Side-chain choices in a nanobody against a staphostatin A superfamily protein

An isoleucine in a loop of the target, a staphostatin A superfamily protein, stood out at this site, with both loop and framework residues of a 118-residue nanobody gathered around it. Nothing was measured in a lab: every structure and outcome here was computed.

Target sequence: MTQFEIINIIDVNPYSPNSSFLNVLEGNWFPKNFDTAPLKFVFNETMQPSYYCTKLDTNQRTIVLTEKSTLSIVIEICIINPNKIIFNLININAIGASPKMIFER

Starting nanobody: ELQLVESGGGLVQAGGSLTVSCAASGFTFRLYLDIWSRQAPGKERELVATISDQGIAVYADTVKGRFTISRDNAKNTLYLQMNSLKPEDTAMYYCARVDLSSDLYKYWGQGTQVTVSG

This is the structural model for those sequences.
């Protein structure tokens, strides 16, 4: 696996502050504490979205994304600062817990 | 003790409607995602609908426009309203709660059977 990409996010939350908070994610992120593929957020209006934003909490700096195609992949992101995030990918169909990963740029 | 208990399943004619319920107990209302999933015999479990603690619902394409997920926070109960039922909707229906503040646990119910007549 060469890179994990998240292409556009549909904001279905009526209370979402939308663009500026999510825009911090755009670009390439590199793993810090785990041997895993790099992460990329691609925000390009001509591309089909791959995730819903099912939760946005600016006080907790937490974003929850749900995969559009199956709903089975849920991603929780905590934005520590503009160059550091905690990323937790949860496969709802898998047994057990997923590790929290640190990505930086 | 953390529990999720489904109920309301049964036999229904094609084109009919049914609502299944999921009673949650022992949970504090925090950062959770609530889920309905289903599994037909010989098939893999598939997610049907999710609803966040903020009340945002999303649906699988196979049920969009026919099914509605909702939650009554006062009763701590999750619902799935199923309309225009098809034989293909026959499955064991499970509710789940995913703890978003801790990635350690997914909590599942025991399931309730929905059978759509053929």
């Amino acid at each position: 696996m060469t890179q994990f990409e998240i292409i556009n996010i549909i904001d279905v939350n009526p209370y979402s502050p939308n663009s500026s908070f999510l825009n911090v994610l755009e670009g390439n992120w590199f793993p810090k504490n785990f041997d895993t593929a790099p992460l990329k957020f691609v925000f390009n209006e001509t591309m089909q979205p791959s995730y819903y934003c099912t939760k946005l909490d600016t006080n907790q700096r937490t974003i929850v994304l749900t995969e559009k195609s199956t709903l089975s992949i849920v991603i929780e992101i905590c934005i520590i600062n503009p160059n550091k995030i905690i990323f937790n990918l949860i496969n709802i169909n898998a047994i057990g817990a997923s590790p929290k990963m640190i990505f930086e740029r | 003790e953390l529990q999720l208990v489904e109920s309301g399943g049964g036999l229904v004619q094609a084109g009919g409607s049914l609502t299944v319920s999921c009673a949650a107990s022992g949970f504090t209302f925090r950062l959770y995602l609530d889920i309905w999933s289903r599994q037909a015999p010989g098939k893999e479990r598939e997610l049907v609908a999710t609803i966040s603690d903020q009340g945002i619902a999303v649906y699988a394409d196979t049920v969009k426009g026919r099914f509605t997920i909702s939650r009554d926070n006062a009763k701590n109960t999750l619902y799935l309203q199923m309309n225009s039922l098809k034989p293909e909707d026959t499955a064991m229906y499970y509710c789940a709660r995913v703890d978003l503040s801790s990635d350690l646990y997914k909590y599942w119910g025991q399931g309730t059977q929905v059978t759509v007549s053929g």

Numbering ran sequentially along each chain and followed no antibody scheme. The isoleucine was target I92, met by binder I35, L47, K106 and W108. Of the binder's three variable loops, CDR2 lay along the target strand from Y52 to L56, CDR1 reached target K55 and V74, and CDR3 met target V64 and I90. Each design was built from, and compared with, the best one so far, called the baseline.

1. Q54R changed a CDR2 glutamine that rested against target K55 and hydrogen-bonded to the backbone of target L56. As a result, predicted affinity dropped sharply. The binder could no longer be placed reliably, perhaps because arginine disturbed that hydrogen bond and put positive charge beside a lysine.

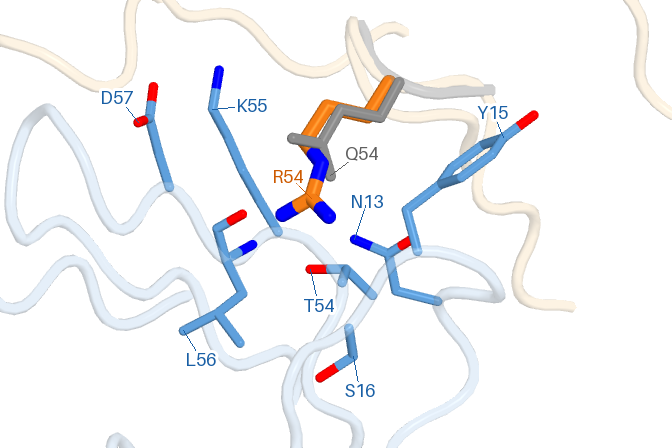
Q54R laid onto the earlier pose near target T54, K55 and L56, with the old side chain gray, the new one orange and target residues blue. The close-ups each come from a single predicted structure, whose polar contacts are dashed; a bond that most other predictions lack is treated as absent in the text.

2. D103K reversed the charge of a CDR3 residue that grazed target A97 and S98. Predicted binding was on par with the baseline, and the change was not kept. The lysine found no lasting partner, suggesting that charge mattered little here.

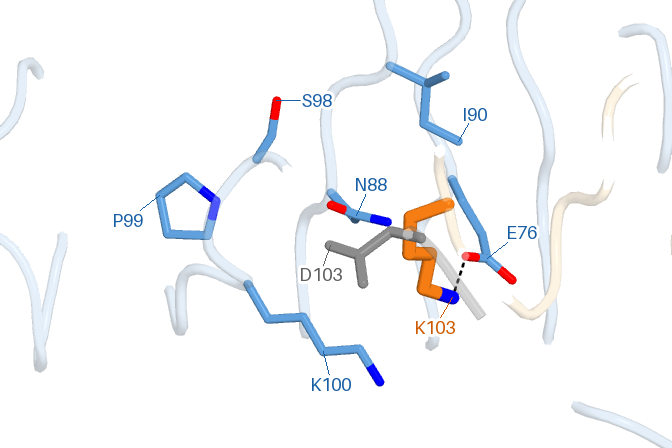
D103K with target E76, N88, S98 and K100.

3. V58T replaced a CDR2 valine that sat against target Y52 and T54. Applied to the baseline, it strongly disfavored binding in the prediction, and no dependable complex emerged. Threonine has nearly the shape of valine, so the likely cost was trading a packed methyl group for a polar hydroxyl.

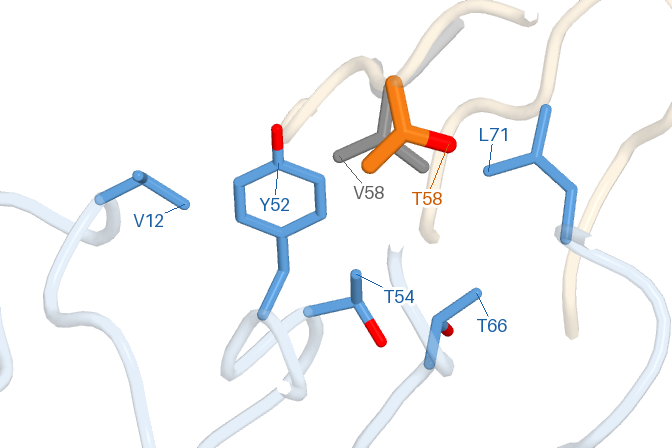
V58T with target Y52, T54 and T66.

4. Q54I and S101Y came together, replacing the CDR2 glutamine at target K55 and L56 and a CDR3 serine that brushed target K100. For this pair, binding was expected to fall steeply. The binder's placement became uncertain. Isoleucine lacks glutamine's hydrogen-bonding amide and tyrosine adds bulk, but neither change could be blamed alone.

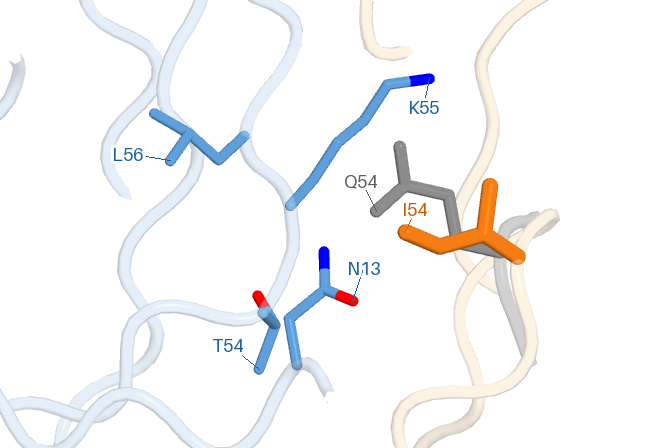
Q54I laid onto the earlier pose near target T54, K55 and L56.

5. L33K put lysine in place of a CDR1 leucine that leaned on target V74. In the calculation, it appeared to compromise binding severely. No trustworthy arrangement remained, plausibly because a charged group is costly to bury against a nonpolar surface.

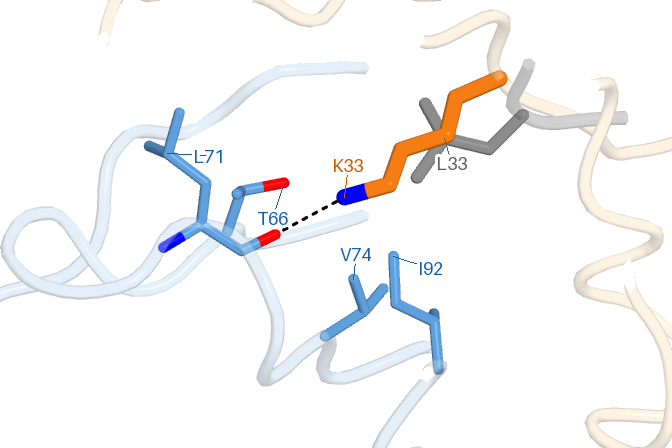
L33K with target L71, V74 and I92.

6. R30D reversed the charge of a CDR1 residue that had no stable contact with the target. Swapped into the baseline, it boosted predicted binding and was carried forward. The aspartate only grazed target K55, so any benefit probably came from longer-range attraction replacing repulsion near that lysine.

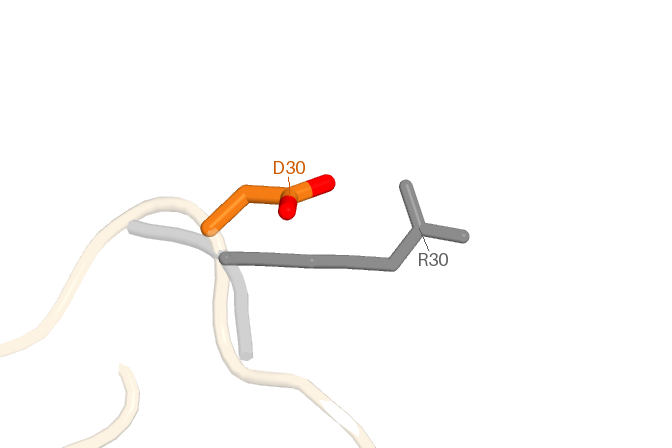
R30D, with no target residue close enough to be drawn.

7. L31Q and L100N replaced a CDR1 leucine lying against target K55 and a CDR3 leucine lying against target V64. With both changes, much of the predicted affinity was lost. The complex could not be modelled with confidence. Lost nonpolar packing was a plausible cause, though this design could not separate the two positions.

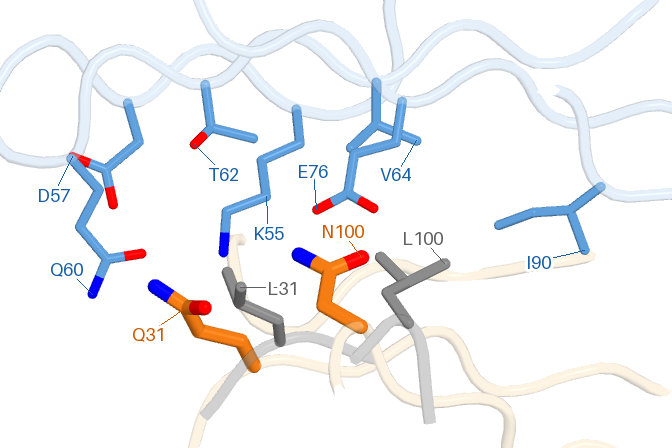
L31Q and L100N laid onto the earlier pose near target K55, V64 and E76.

8. L31N changed only the CDR1 leucine against target K55. This binder was predicted to be tighter and became the baseline. The asparagine hydrogen-bonded to target K55 and E76, so a short amide seemed to suit these charged residues better than leucine did. That cast suspicion on L100N in design 7, although the longer glutamine at position 31 might also have fitted poorly.

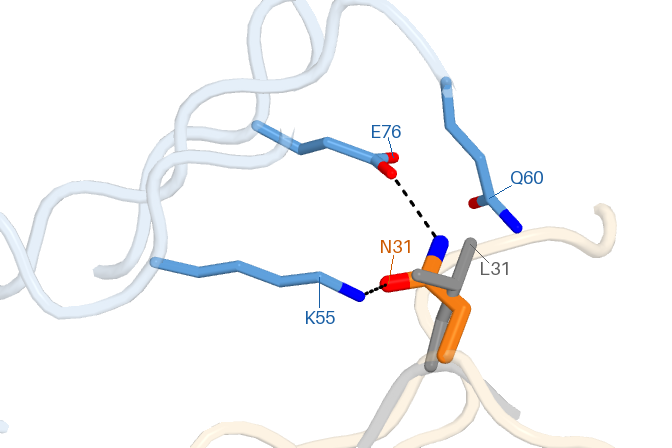
L31N with target K55, Q60 and E76.

9. S52Q and Q54W altered CDR2 residues that hydrogen-bonded to the backbone of target T54 and L56, respectively; the glutamine also touched target K55. Applied together, they were computed to disfavor binding heavily. No clear binding geometry was found. Larger side chains may have crowded the strand and broken those bonds, with each change's share unknown.

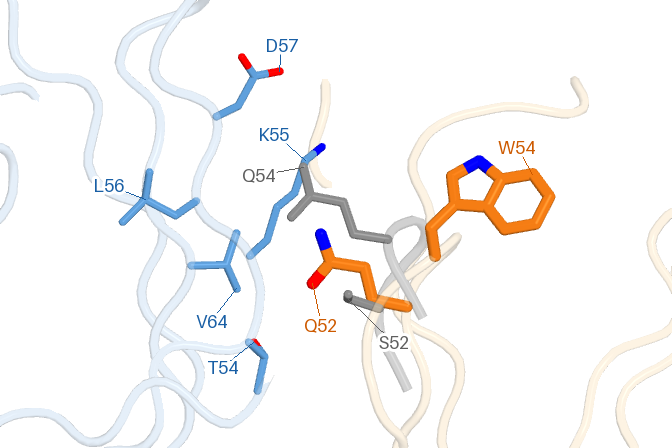
S52Q and Q54W with target T54, K55 and L56.

10. L33A shortened the CDR1 leucine on target V74. For this change, binding was expected to fall. Alanine made no steady contact, and gains elsewhere did not compensate: binder S52 against target T54, binder L100 against target I90, and a hydrogen bond from binder D103 to the backbone of target S98. Together with L33K, this suggested that the position needed both reach and nonpolar character.

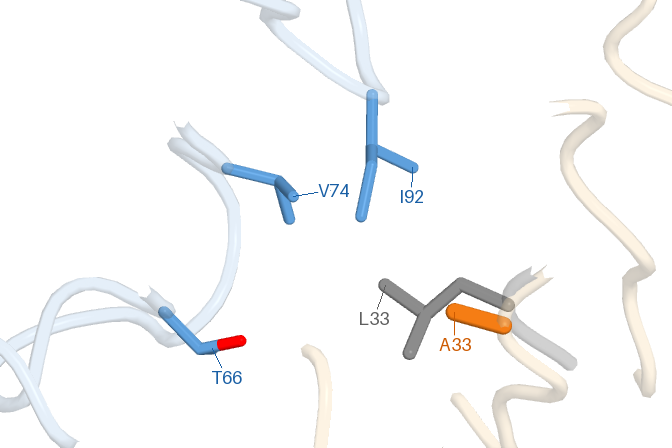
L33A with target T66, V74 and I92.

11. V58N replaced the CDR2 valine, which by then nestled against target Y52, T54 and T66. It appeared to compromise modelled binding badly, leaving the binder without a reliable position. As with threonine, a polar group seemed a poor substitute for valine's hydrocarbon surface.

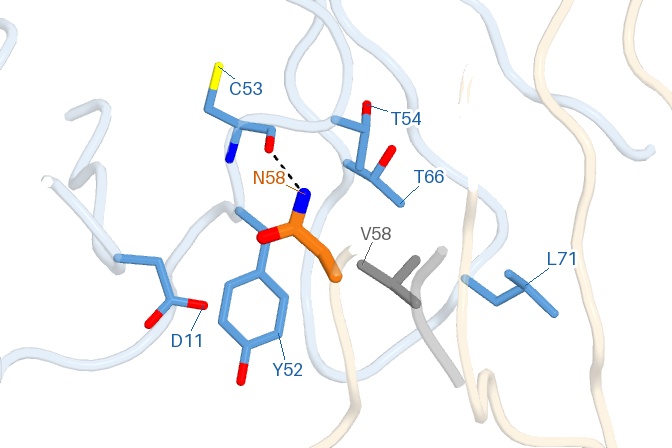
V58N with target Y52, T54 and T66.

12. I35V trimmed a carbon from a CDR1 isoleucine that pressed on target I92. Swapped in, it left predicted binding about the same and was not retained. Valine only skimmed target I92, and binder K106 lost its hydrogen bond to the backbone of target A94. Meanwhile, binder D103 hydrogen-bonded to target N88 and binder L104 settled against target A97, possibly offsetting the losses.

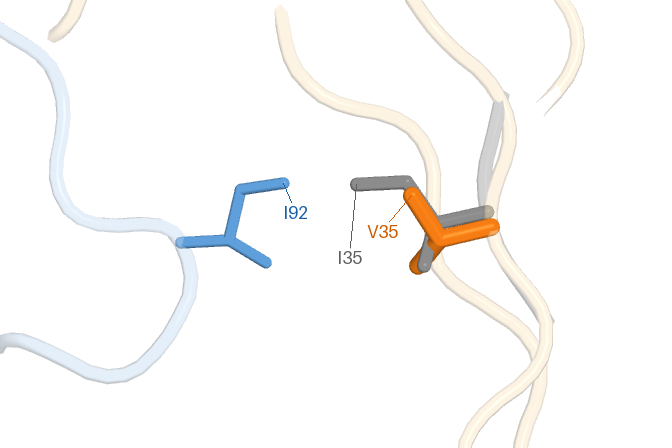
I35V with target I92.

13. L100A cut back the CDR3 leucine on target V64. The result was a large loss of predicted affinity. Alanine made only glancing contact with target V64, E76, N88 and I90. Binder L47 also lost its packing against target S72, while the backbone of binder S101 gained a hydrogen bond to target K100. Leucine's bulk was probably needed to reach the strand surface.

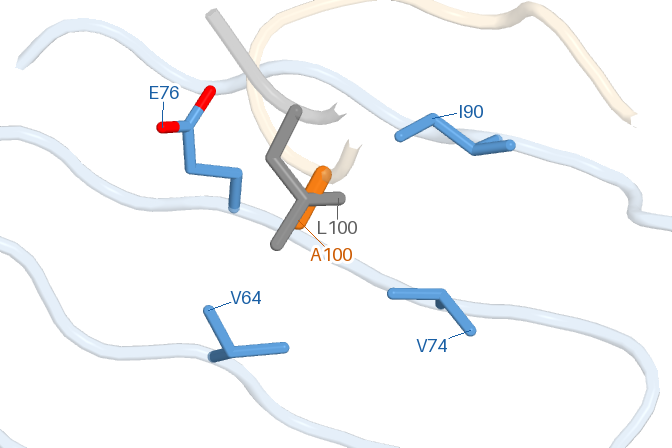
L100A with target V64, V74, E76 and I90.

14. D103G and L104M changed neighbors in CDR3, where the aspartate brushed target A97 and K100 and the leucine rested on target I90. The design was predicted to bind more tightly and became the baseline. Both new residues lightly touched target G96 and A97, and the glycine also grazed target I90. The backbone of binder S101 hydrogen-bonded to target K100, but that bond had also appeared with L100A, so the contacts did not fully explain the gain. Glycine may have let the loop relax, though neither change was tested alone.

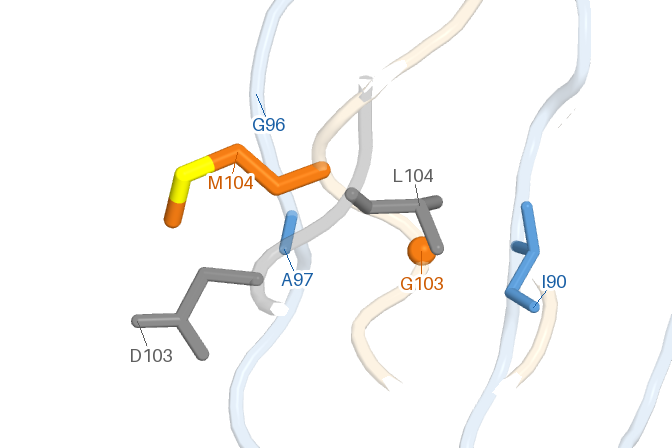
D103G and L104M near target I90, G96 and A97, with the old binder laid onto the new pose.

15. V58Y and S101H replaced the CDR2 valine on target Y52, T54 and T66 and the CDR3 serine whose backbone bonded to target K100. Applied to the baseline, the pair strongly disfavored predicted binding, and no convincing complex resulted. Tyrosine may have been too large for valine's space, but histidine could also have contributed.

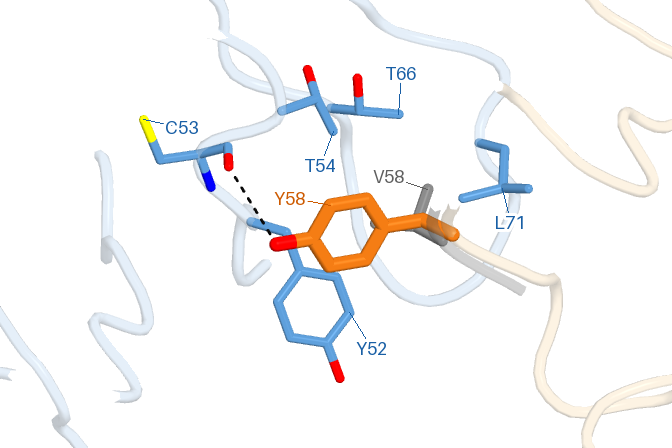
V58Y with target Y52, T54, T66 and L71.

16. V98E put glutamate in place of a CDR3 valine that now lay against target I92. Binding was expected to fall a long way. The glutamate scarcely reached target I90, and binder W108 lost its packing against target I92. Binder K106 exchanged a hydrogen bond to the backbone of target G96 for one to that of target I92. The charge probably unsettled this nonpolar cluster.

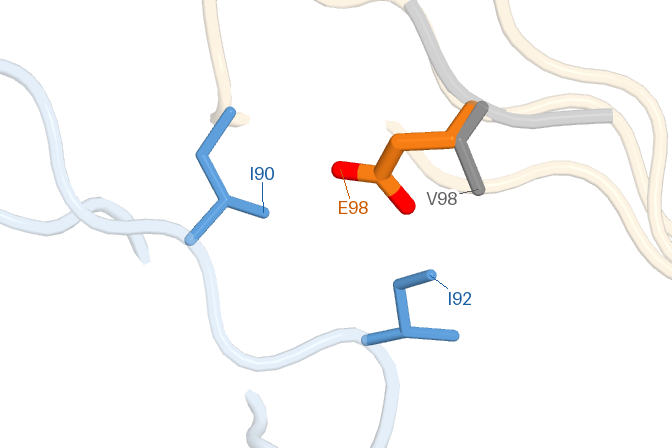
V98E with target I90 and I92.

The best overall was design 14, which carried R30D, L31N, D103G and L104M. It was predicted to bind far better than the start, with moderate confidence in its modelled interface.

Final nanobody: ELQLVESGGGLVQAGGSLTVSCAASGFTFDNYLDIWSRQAPGKERELVATISDQGIAVYADTVKGRFTISRDNAKNTLYLQMNSLKPEDTAMYYCARVDLSSGMYKYWGQGTQVTVSG

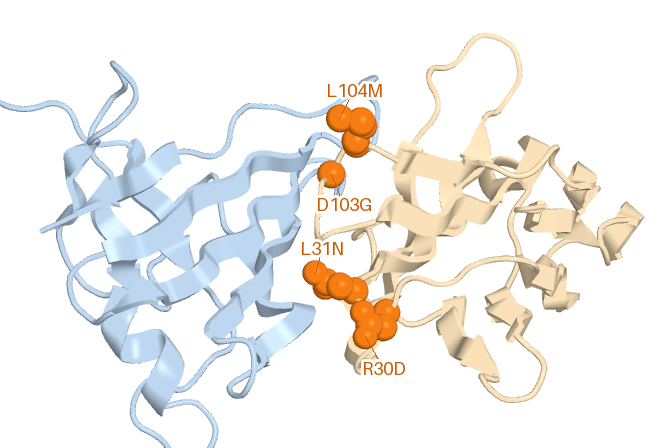
The whole final complex, with the target pale blue, the binder pale orange and side chains that differ from the start as orange spheres.

Taken together, the predictions favored nonpolar cover for target I92, supplied by binder I35, L47, V98 and W108, with binder K106 bonding to the nearby target backbone. Valine was tolerated at binder position 35. They also favored a compact nonpolar valine at binder 58, against target Y52, T54 and T66, and leucine at binder 100, against target V64. Leucine was preferred at binder 33 too, although its packing on target V74 was not evident in the final model.

Around target K55, the predictions favored acidic or small polar residues, namely binder D30 and N31, beside the unchanged salt bridge from binder D53. The best design kept binder S52 and Q54 hydrogen-bonded to the target backbone, and binder G103 and M104 were favored as a pair. The changes to avoid, by these predictions, were charge at binder 33 or 98, polar groups at 58, alanine at 33 or 100, arginine at 54 and, on the evidence of paired changes only, extra bulk along CDR2.